# Nanobody design against RNA pyrophosphohydrolase

Target, RNA pyrophosphohydrolase: MVDSDGFRPNVGIILANAAGQVFWARRIGQNAWQFPQGGIKAQETPEEALFRELEEEVGLAPADVEVMGCTRGWLRYRLPRRLIRSRSRPVCIGQKQVWFLLRLVGEEEQVQLDRSERPEFDHWRWVDFWHPVQEVVFFKRRVYTRALQELGPLLFPDGLPRQPPVGRPRRSAPPRGCRRA

Starting nanobody, numbered sequentially along its chain: QVQLVESGGGLVQAGGSLRLSCAASGRDFFILSMGWFRRAPGKEREFVATIGWINGRTFYTDSVKGRFTISRDHAKNTVSLQMNSLRPEDTAVYYCAASNLVNAGGREEDYNYWGQGTRVTVSA

Predicted complex (target, then binder):
Amino acid sequence: MVDSDGFRPNVGIILANAAGQVFWARRIGQNAWQFPQGGIKAQETPEEALFRELEEEVGLAPADVEVMGCTRGWLRYRLPRRLIRSRSRPVCIGQKQVWFLLRLVGEEEQVQLDRSERPEFDHWRWVDFWHPVQEVVFFKRRVYTRALQELGPLLFPDGLPRQPPVGRPRRSAPPRGCRRA
Amino acid sequence: QVQLVESGGGLVQAGGSLRLSCAASGRDFFILSMGWFRRAPGKEREFVATIGWINGRTFYTDSVKGRFTISRDHAKNTVSLQMNSLRPEDTAVYYCAASNLVNAGGREEDYNYWGQGTRVTVSA
Repeated sequence: MVDSDGFRPNVGIILANAAGQVFWARRIGQNAWQFPQGGIKAQETPEEALFRELEEEVGLAPADVEVMGCTRGWLRYRLPRRLIRSRSRPVCIGQKQVWFLLRLVGEEEQVQLDRSERPEFDHWRWVDFWHPVQEVVFFKRRVYTRALQELGPLLFPDGLPRQPPVGRPRRSAPPRGCRRA
Repeated sequence: QVQLVESGGGLVQAGGSLRLSCAASGRDFFILSMGWFRRAPGKEREFVATIGWINGRTFYTDSVKGRFTISRDHAKNTVSLQMNSLRPEDTAVYYCAASNLVNAGGREEDYNYWGQGTRVTVSA
């Protein structure tokens, strides 16, 4: 469901543990790591999409997490021009994402990356709070930074961990274009 | 933008009851909690009650605890405040507020969206 400005609505998931580390997962068959994310279906609320994606991509039920908050509005990224499918109607030029911060309250052994028929991820690990900004594909970096800055105070009421300097942009991940839900 | 529209205000005798309602509508907004604040004549706005949209958790200021009940209706996208055993001190303009935090509390800065207010007058 691409909007009138060419953006597909999408949810992003920042899942944190008690130590303030975040869930970081590798796309199946690729050396490309990302937060869980997925498209919002036409008849879903963002919250419904959140819990559907949590189960499909991470294998966790709503009872396994505590929702702490979400970003106030959409955070947008544009696809690199070469990844845009110009023949699609409507043309998708990027995604607009609402990000949710979740705290794991269930057992981490309940994470199952192969719960769905089409798994997205083949490996996962806890990483330091700012690590994803350093490793994610370049065109998502700004959105990741903004989501972590906005939601991080919920995990760190006494102040965010120091953001390390961002290195050179990571080379592009294999192209996916706009993801379908 | 989100619009919050309050209704249900009016004049009531002390000891009486009123039910306030607030409907949220609009686009490009995300709400995880909703609540009520009030401003009495000549005073600053103060917190009354809040409810989490997903988890249903409630929190009340001490002066209304046991008399006011906040509730939500997902189907109508509304929050309500049932006010019982009203006192003249409850006279105020009541404002609906909404937040992108799951457990927004009594701090005004935690709320992103505000209604125009509905007047409640409790006569002695």

All structures and outcomes here were computed, so statements about binding describe predicted interface quality and rest on no experiment.

## 1. G106->Y

G106, in the nanobody's CDR3, had no lasting contact with the target. The tyrosine mutant performed about the same as the starting design in silico and was not kept. It could not be placed reliably on the target, so there was no evidence that the added ring found a partner.

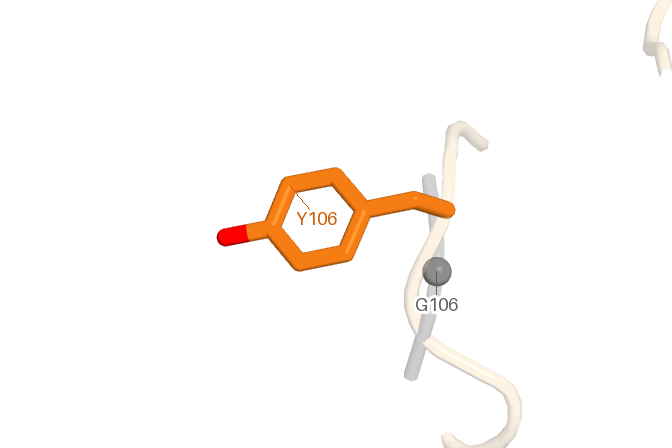
Close-up of G106->Y, with the old side chain in gray and the new one in orange; target residues, otherwise blue, are too distant to appear. Throughout, dashed lines are the polar contacts of just the one model drawn; some don't hold up in repeat predictions, and the text doesn't count them.

## 2. N100->W

N100 in CDR3 lay against target C70 and R72, hydrogen bonding to the C70 backbone through both its main chain and its side chain. Tryptophan was predicted to destabilize the complex, and N100 stayed. The mutant's binding geometry was uncertain, but a bulky indole probably could not reproduce the small amide's fit against the target backbone.

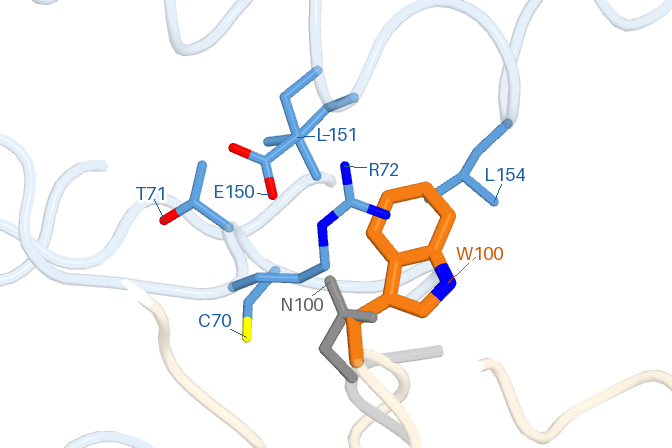
N100->W, with target C70, T71, R72, E150, L151 and L154.

## 3. G106->R

Arginine replaced the same CDR3 glycine, which had no steady partner on the target. Predicted stability was essentially unchanged, and the glycine remained. No dependable model of the contacts emerged. Since neither an aromatic ring nor a positive charge mattered, this position probably lay outside the interface.

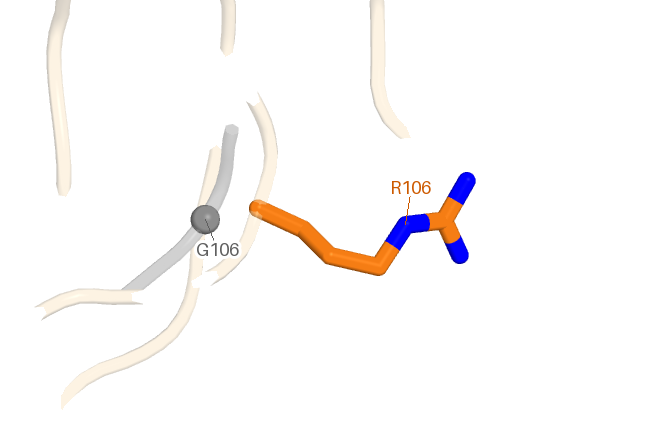
G106->R, with no target residue near enough to be drawn.

## 4. N100->D + N103->K

Two CDR3 amides became charged: N100, bonded to the backbone of target C70, and N103, which only grazed target E66. This mutant underperformed in silico and was dropped. Its contacts could not be established. Aspartate, unlike asparagine, cannot donate a side-chain hydrogen bond, which may have spoiled the fit at C70, although the lysine could also have been responsible.

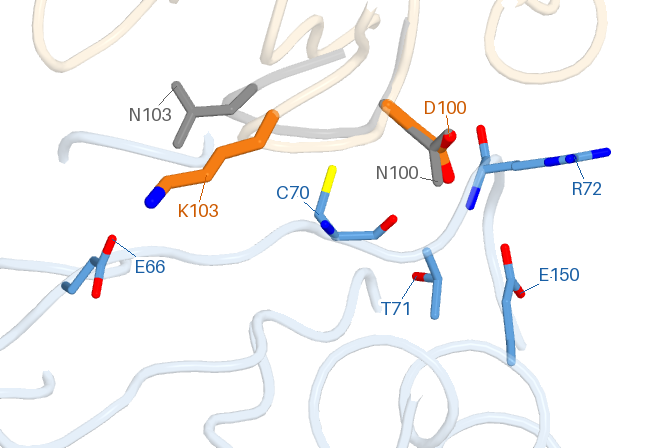
N100->D + N103->K, overlaid on the working design's pose beside target E66, C70 and R72.

## 5. F30->Y + N112->F

F30 in CDR1 rested on target P46, R72, G73, W74 and V98, while N112 in CDR3 leaned on R72. Together, the changes were predicted to destabilize the complex, and neither was retained. The modelling left the pose unresolved. A hydroxyl may have been unwelcome on the largely nonpolar patch, or the new phenyl ring may have crowded R72.

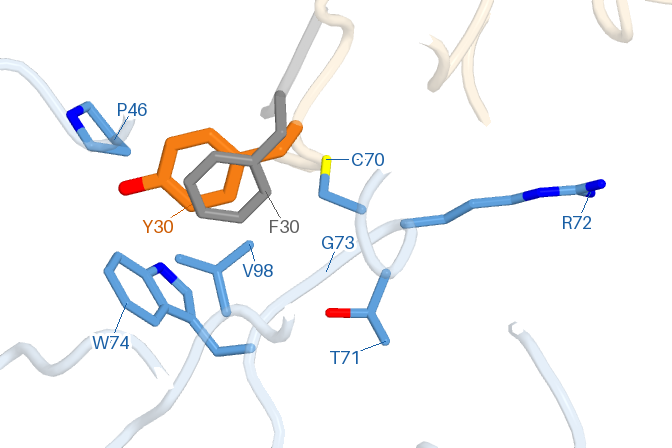
F30->Y, among target P46, R72, G73, W74 and V98.

## 6. F30->P

Proline replaced the CDR1 ring that spanned target P46, R72, G73, W74 and V98. The mutant outperformed the starting design in silico and became the working design.

P30 kept P46 and V98 as partners and added target C70 and F100. Its neighbors also changed roles: nanobody F29 settled against target R72 and G73, and nanobody R27 formed a salt bridge with target E47. Meanwhile, nanobody D28 let go of target W74, and nanobody I54 of E47. The compact, rigid proline probably suited the hydrophobic patch while reshaping the loop, letting F29 take over part of the old ring's surface.

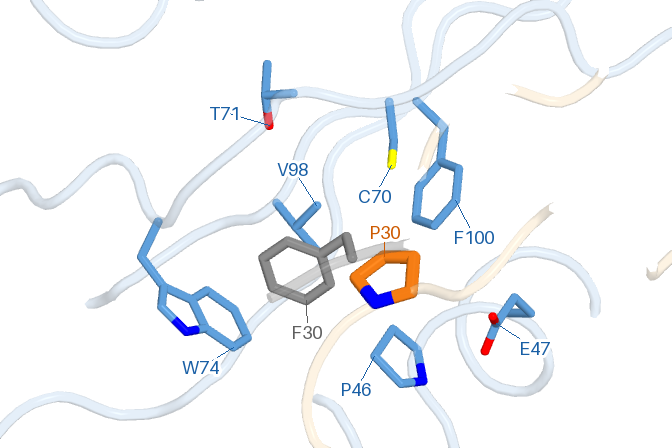
F30->P, with target P46, E47, C70, W74, V98 and F100.

## 7. I31->P

The next CDR1 residue, I31, made a hydrogen bond from its backbone to target E47. Proline here was predicted to destabilize the complex severely, so isoleucine was retained. No trustworthy pose was obtained. This part of the loop may tolerate little change in shape, and proline both restricts the backbone and removes its amide hydrogen.

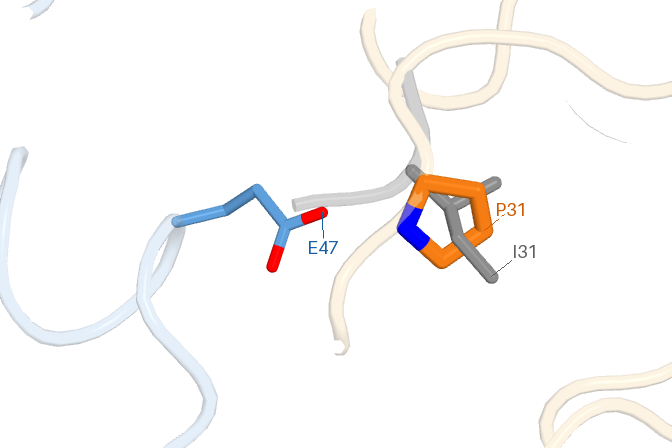
I31->P, superimposed on the working design's pose next to target E47.

## 8. D110->N

D110 in CDR3 had no persistent target contact, and asparagine preserved its size while removing its charge. The change was predicted to stabilize the complex and joined P30 in the working design.

N110 itself only brushed target R72. The gains came elsewhere in CDR3, in contacts also seen in the starting design: L101 lay against target L154, and V102 paired its backbone with that of target M68. Losing the negative charge may have helped indirectly, by letting the loop seat better.

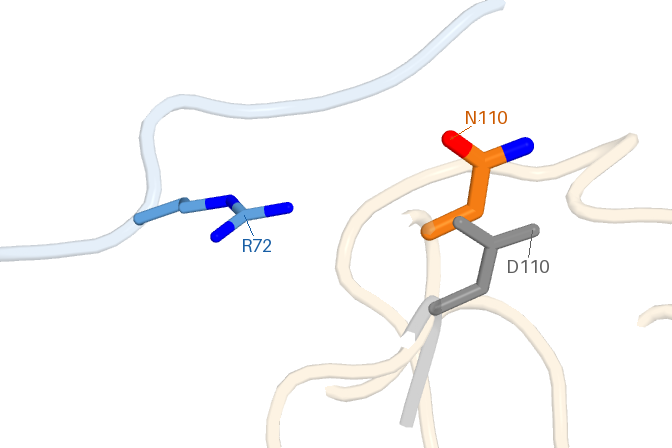
D110->N, near target R72.

## 9. N112->G

This change removed the CDR3 side chain that rested against target R72. The mutant underperformed the working design in silico and was set aside. G112 made no steady contact, and over in CDR1, F29 lost its hold on target W74 and V98. A suitable side chain at 112 probably helped position the nanobody as a whole, though glycine's flexibility may also have contributed.

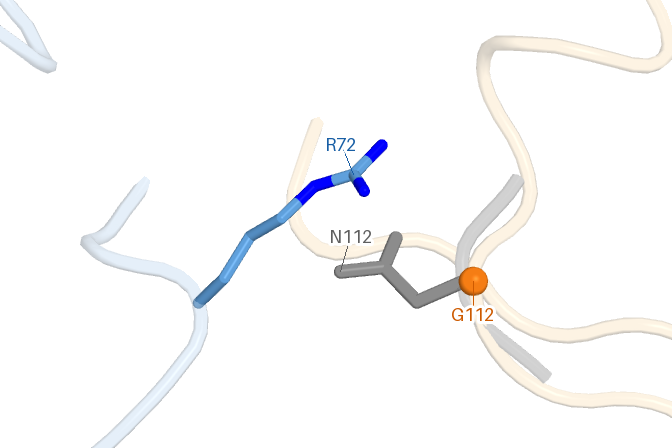
N112->G, beside target R72.

## 10. W53->L + N110->G

Both residues were marginal contacts: W53 in CDR2 skimmed target E47, and N110 in CDR3 skimmed target R72. In silico the mutant was level with the working design, which stayed as it was. Neither new residue engaged the target consistently. Unless the changes offset each other, those light contacts were dispensable, suggesting that the earlier gain at 110 came from removing aspartate.

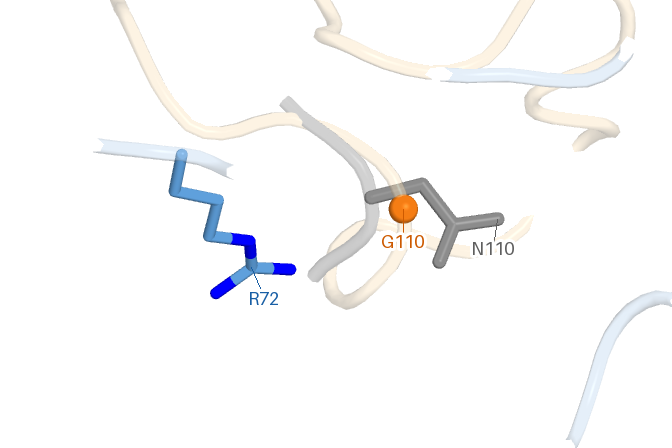
The N110->G change, with target R72.

## 11. I54->G + L101->Y

I54 in CDR2 made hydrophobic contact with target F51 and V67, as L101 in CDR3 did with target L154. The pair of changes was predicted to destabilize the complex and was discarded. Y101 still touched L154 and added a hydrogen bond to the backbone of target E150, whereas G54 no longer reached the target. The lost isoleucine packing plausibly outweighed the new bond, but neither change was tested alone.

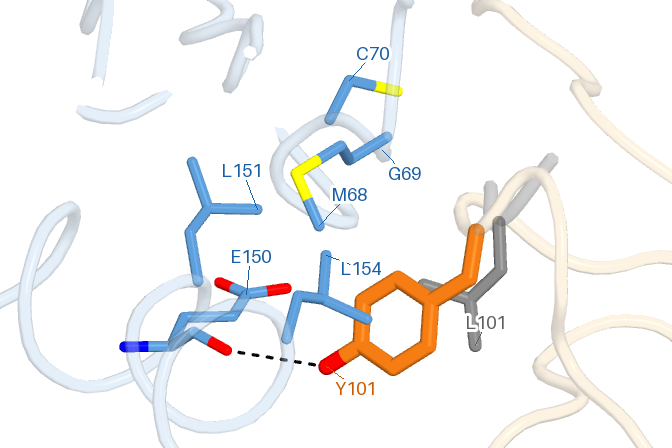
L101->Y, with target M68, G69, C70, E150, L151 and L154.

## 12. P30->W + L32->W

In CDR1, P30 fitted against target P46, C70, V98 and F100, and L32 against target G69, C70 and F100. The double tryptophan mutant underperformed by a wide margin in silico and was not pursued. It had no well-defined binding mode. The two original side chains shared one small patch, which two indoles probably overfilled despite being hydrophobic.

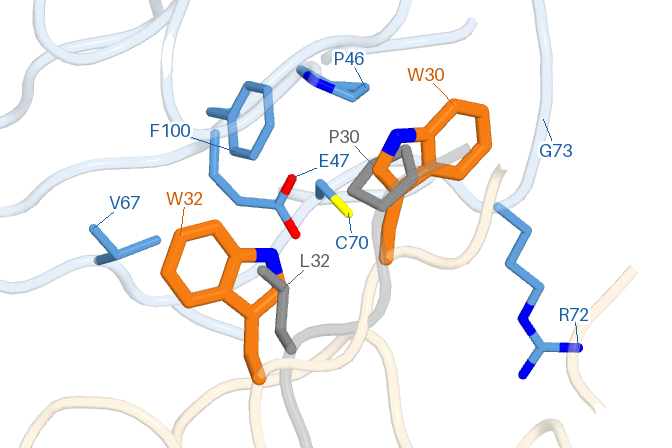
P30->W + L32->W, with target P46, E47, V67, C70 and F100.

## 13. F29->S + L101->Y

F29 in CDR1 by now covered target T71, R72, G73, W74 and V98, while L101 in CDR3 touched target L154. A large destabilization was predicted, and the working design kept both residues. The new contacts could not be assigned reliably. Serine is too small and polar to replace a phenyl ring's broad packing, making it the likelier cause, although Y101 had now appeared in two underperforming mutants and could not be cleared.

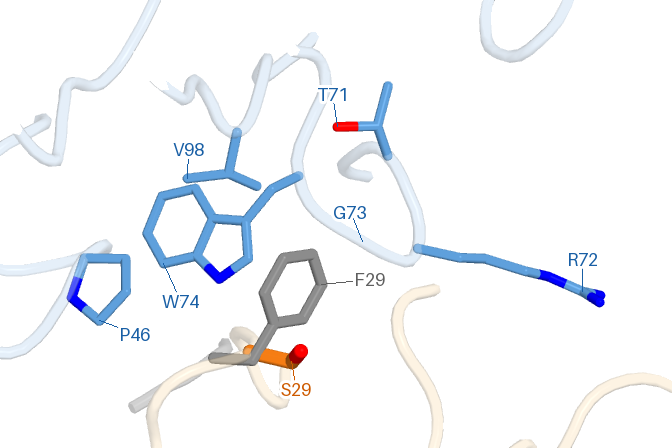
F29->S, facing target T71, R72, G73, W74 and V98.

## 14. A104->P + N112->V

Within CDR3, A104 had no regular target partner, and N112 lay against target R72. This mutant outperformed the working design in silico, and both changes were carried forward. P104 remained off the target, and V112 kept the contact with R72, so the contacts alone did not explain the gain. Proline may have stiffened the loop, or valine may have better suited the aliphatic part of the arginine side chain.

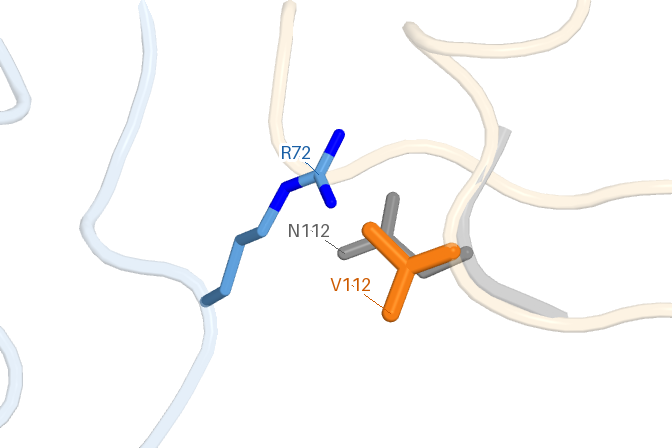
N112->V, alongside target R72.

## 15. F29->W + P30->E

Nanobody F29 spread across the target loop from T71 to W74 and onto V98, while its neighbor P30 met target P46, C70, V98 and F100. These changes were predicted to destabilize the complex greatly and were rejected. No reliable arrangement of the two proteins was found. Glutamate would bring a charge to a nonpolar patch and remove proline's rigidity, and tryptophan may have been too large for the space F29 occupied.

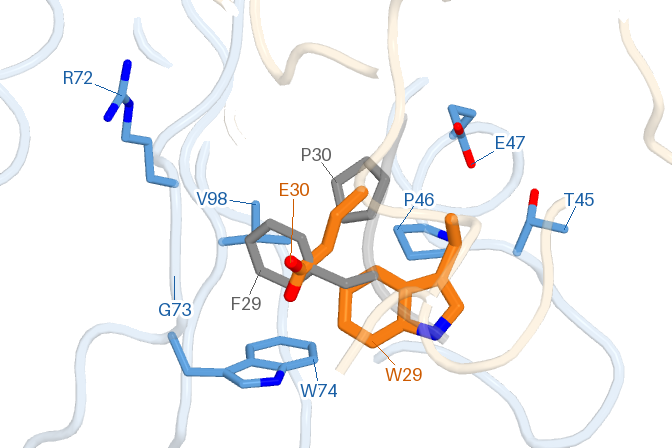
F29->W + P30->E, laid over the working design's pose with target P46, E47, R72, G73, W74 and V98.

## 16. I31->H

At this stage, I31 in CDR1 made only glancing contact with target E47. The histidine mutant underperformed badly in silico, and I31 stayed. Its pose was uncertain, and so slight a contact could not account for the loss. With proline also poorly tolerated, isoleucine may have been supporting the shape of the loop between P30 and L32.

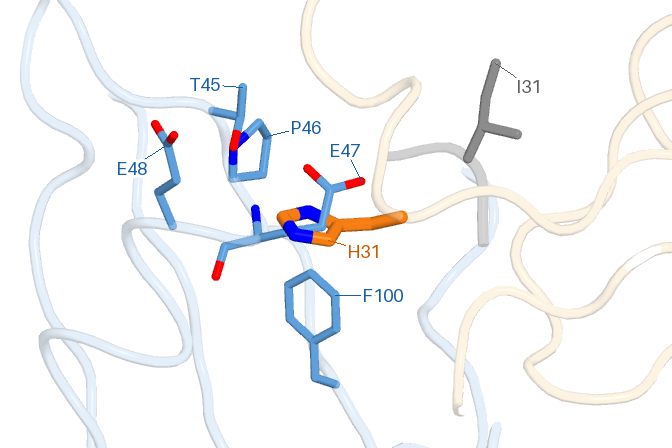
I31->H, overlaid on the working design's pose near target T45, P46, E47, E48 and F100.

## 17. V112->E

Glutamate replaced the CDR3 valine that sat against the positively charged target R72. The change was predicted to destabilize the complex strongly and was not adopted.

E112 stayed against R72 and even formed a salt bridge with it, but nanobody L32 lost contact with target F100. An exposed ion pair may not repay the cost of stripping water from its charges, and this one may also have shifted CDR1 on its hydrophobic patch.

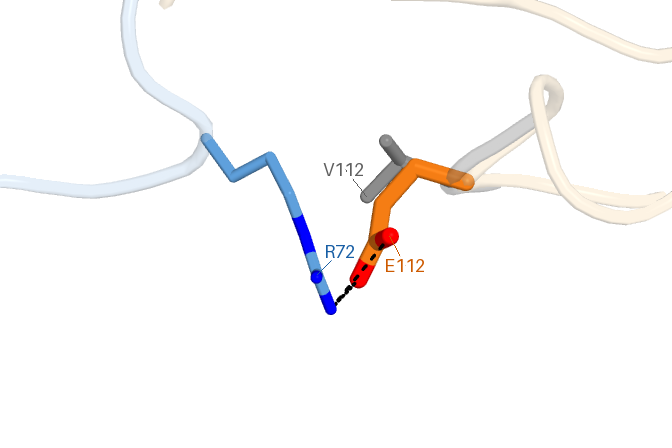
V112->E, next to target R72.

## 18. G52->S + W53->L

Neither G52 nor W53, adjacent residues in CDR2, had a steady target contact in the working design. The mutant outperformed that design in silico, and both changes were kept. S52 and L53 also stayed clear of the target, leaving the gain unexplained by contacts. An effect on the shape of CDR2 was possible, but the contributions of the two changes were not separated.

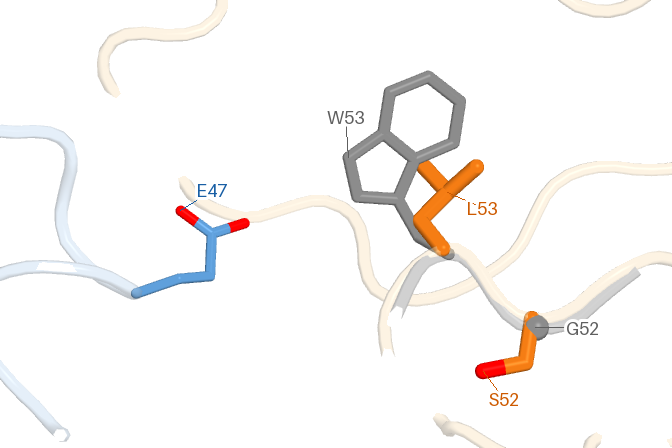
G52->S + W53->L, with target E47.

## The final design and what the predictions favor

The last mutant was the best overall and far outperformed the starting nanobody in silico, with a confidently predicted interface. It carried F30->P + G52->S + W53->L + A104->P + D110->N + N112->V.

Final nanobody: QVQLVESGGGLVQAGGSLRLSCAASGRDFPILSMGWFRRAPGKEREFVATISLINGRTFYTDSVKGRFTISRDHAKNTVSLQMNSLRPEDTAVYYCAASNLVNPGGREENYVYWGQGTRVTVSA

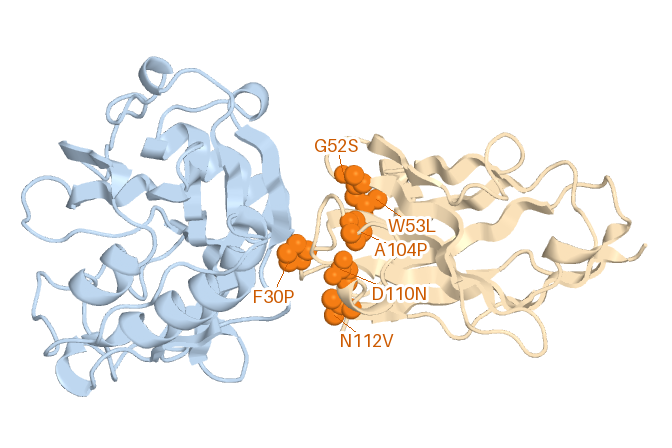
The whole final complex, with the target in pale blue, the nanobody in pale orange and the side chains that differ from the start as orange spheres.

In CDR1, the predictions favored nonpolar side chains of closely matched size: aromatic F29 against target R72, G73, W74 and V98, compact P30 against target P46, C70, V98 and F100, and aliphatic L32 against target G69, C70 and F100. They also favored keeping I31, despite its minimal contact. In CDR2, I54 supplied a hydrophobic partner for target V67.

In CDR3, the favored design recognized the backbone of a target strand, with the small amide N100 bonded to target C70 and the main chain of V102 bonded to target M68. L101 covered target L154. Target R72 was best met by the small, uncharged V112, alongside a hydrogen bond from the backbone of nanobody E109, and a neutral residue was preferred at nanobody position 110.

The predictions argued against proline or histidine at nanobody position 31, tryptophan at 100, and glycine or glutamate at 112. Less directly, because the changes came in pairs, they disfavored replacing F29, adding bulk at 30 and 32, placing a negative charge at 30 or 100, and removing the side chain at 54. Overall, they favored preserving the close nonpolar fit over gaining a hydrogen bond or salt bridge at its expense.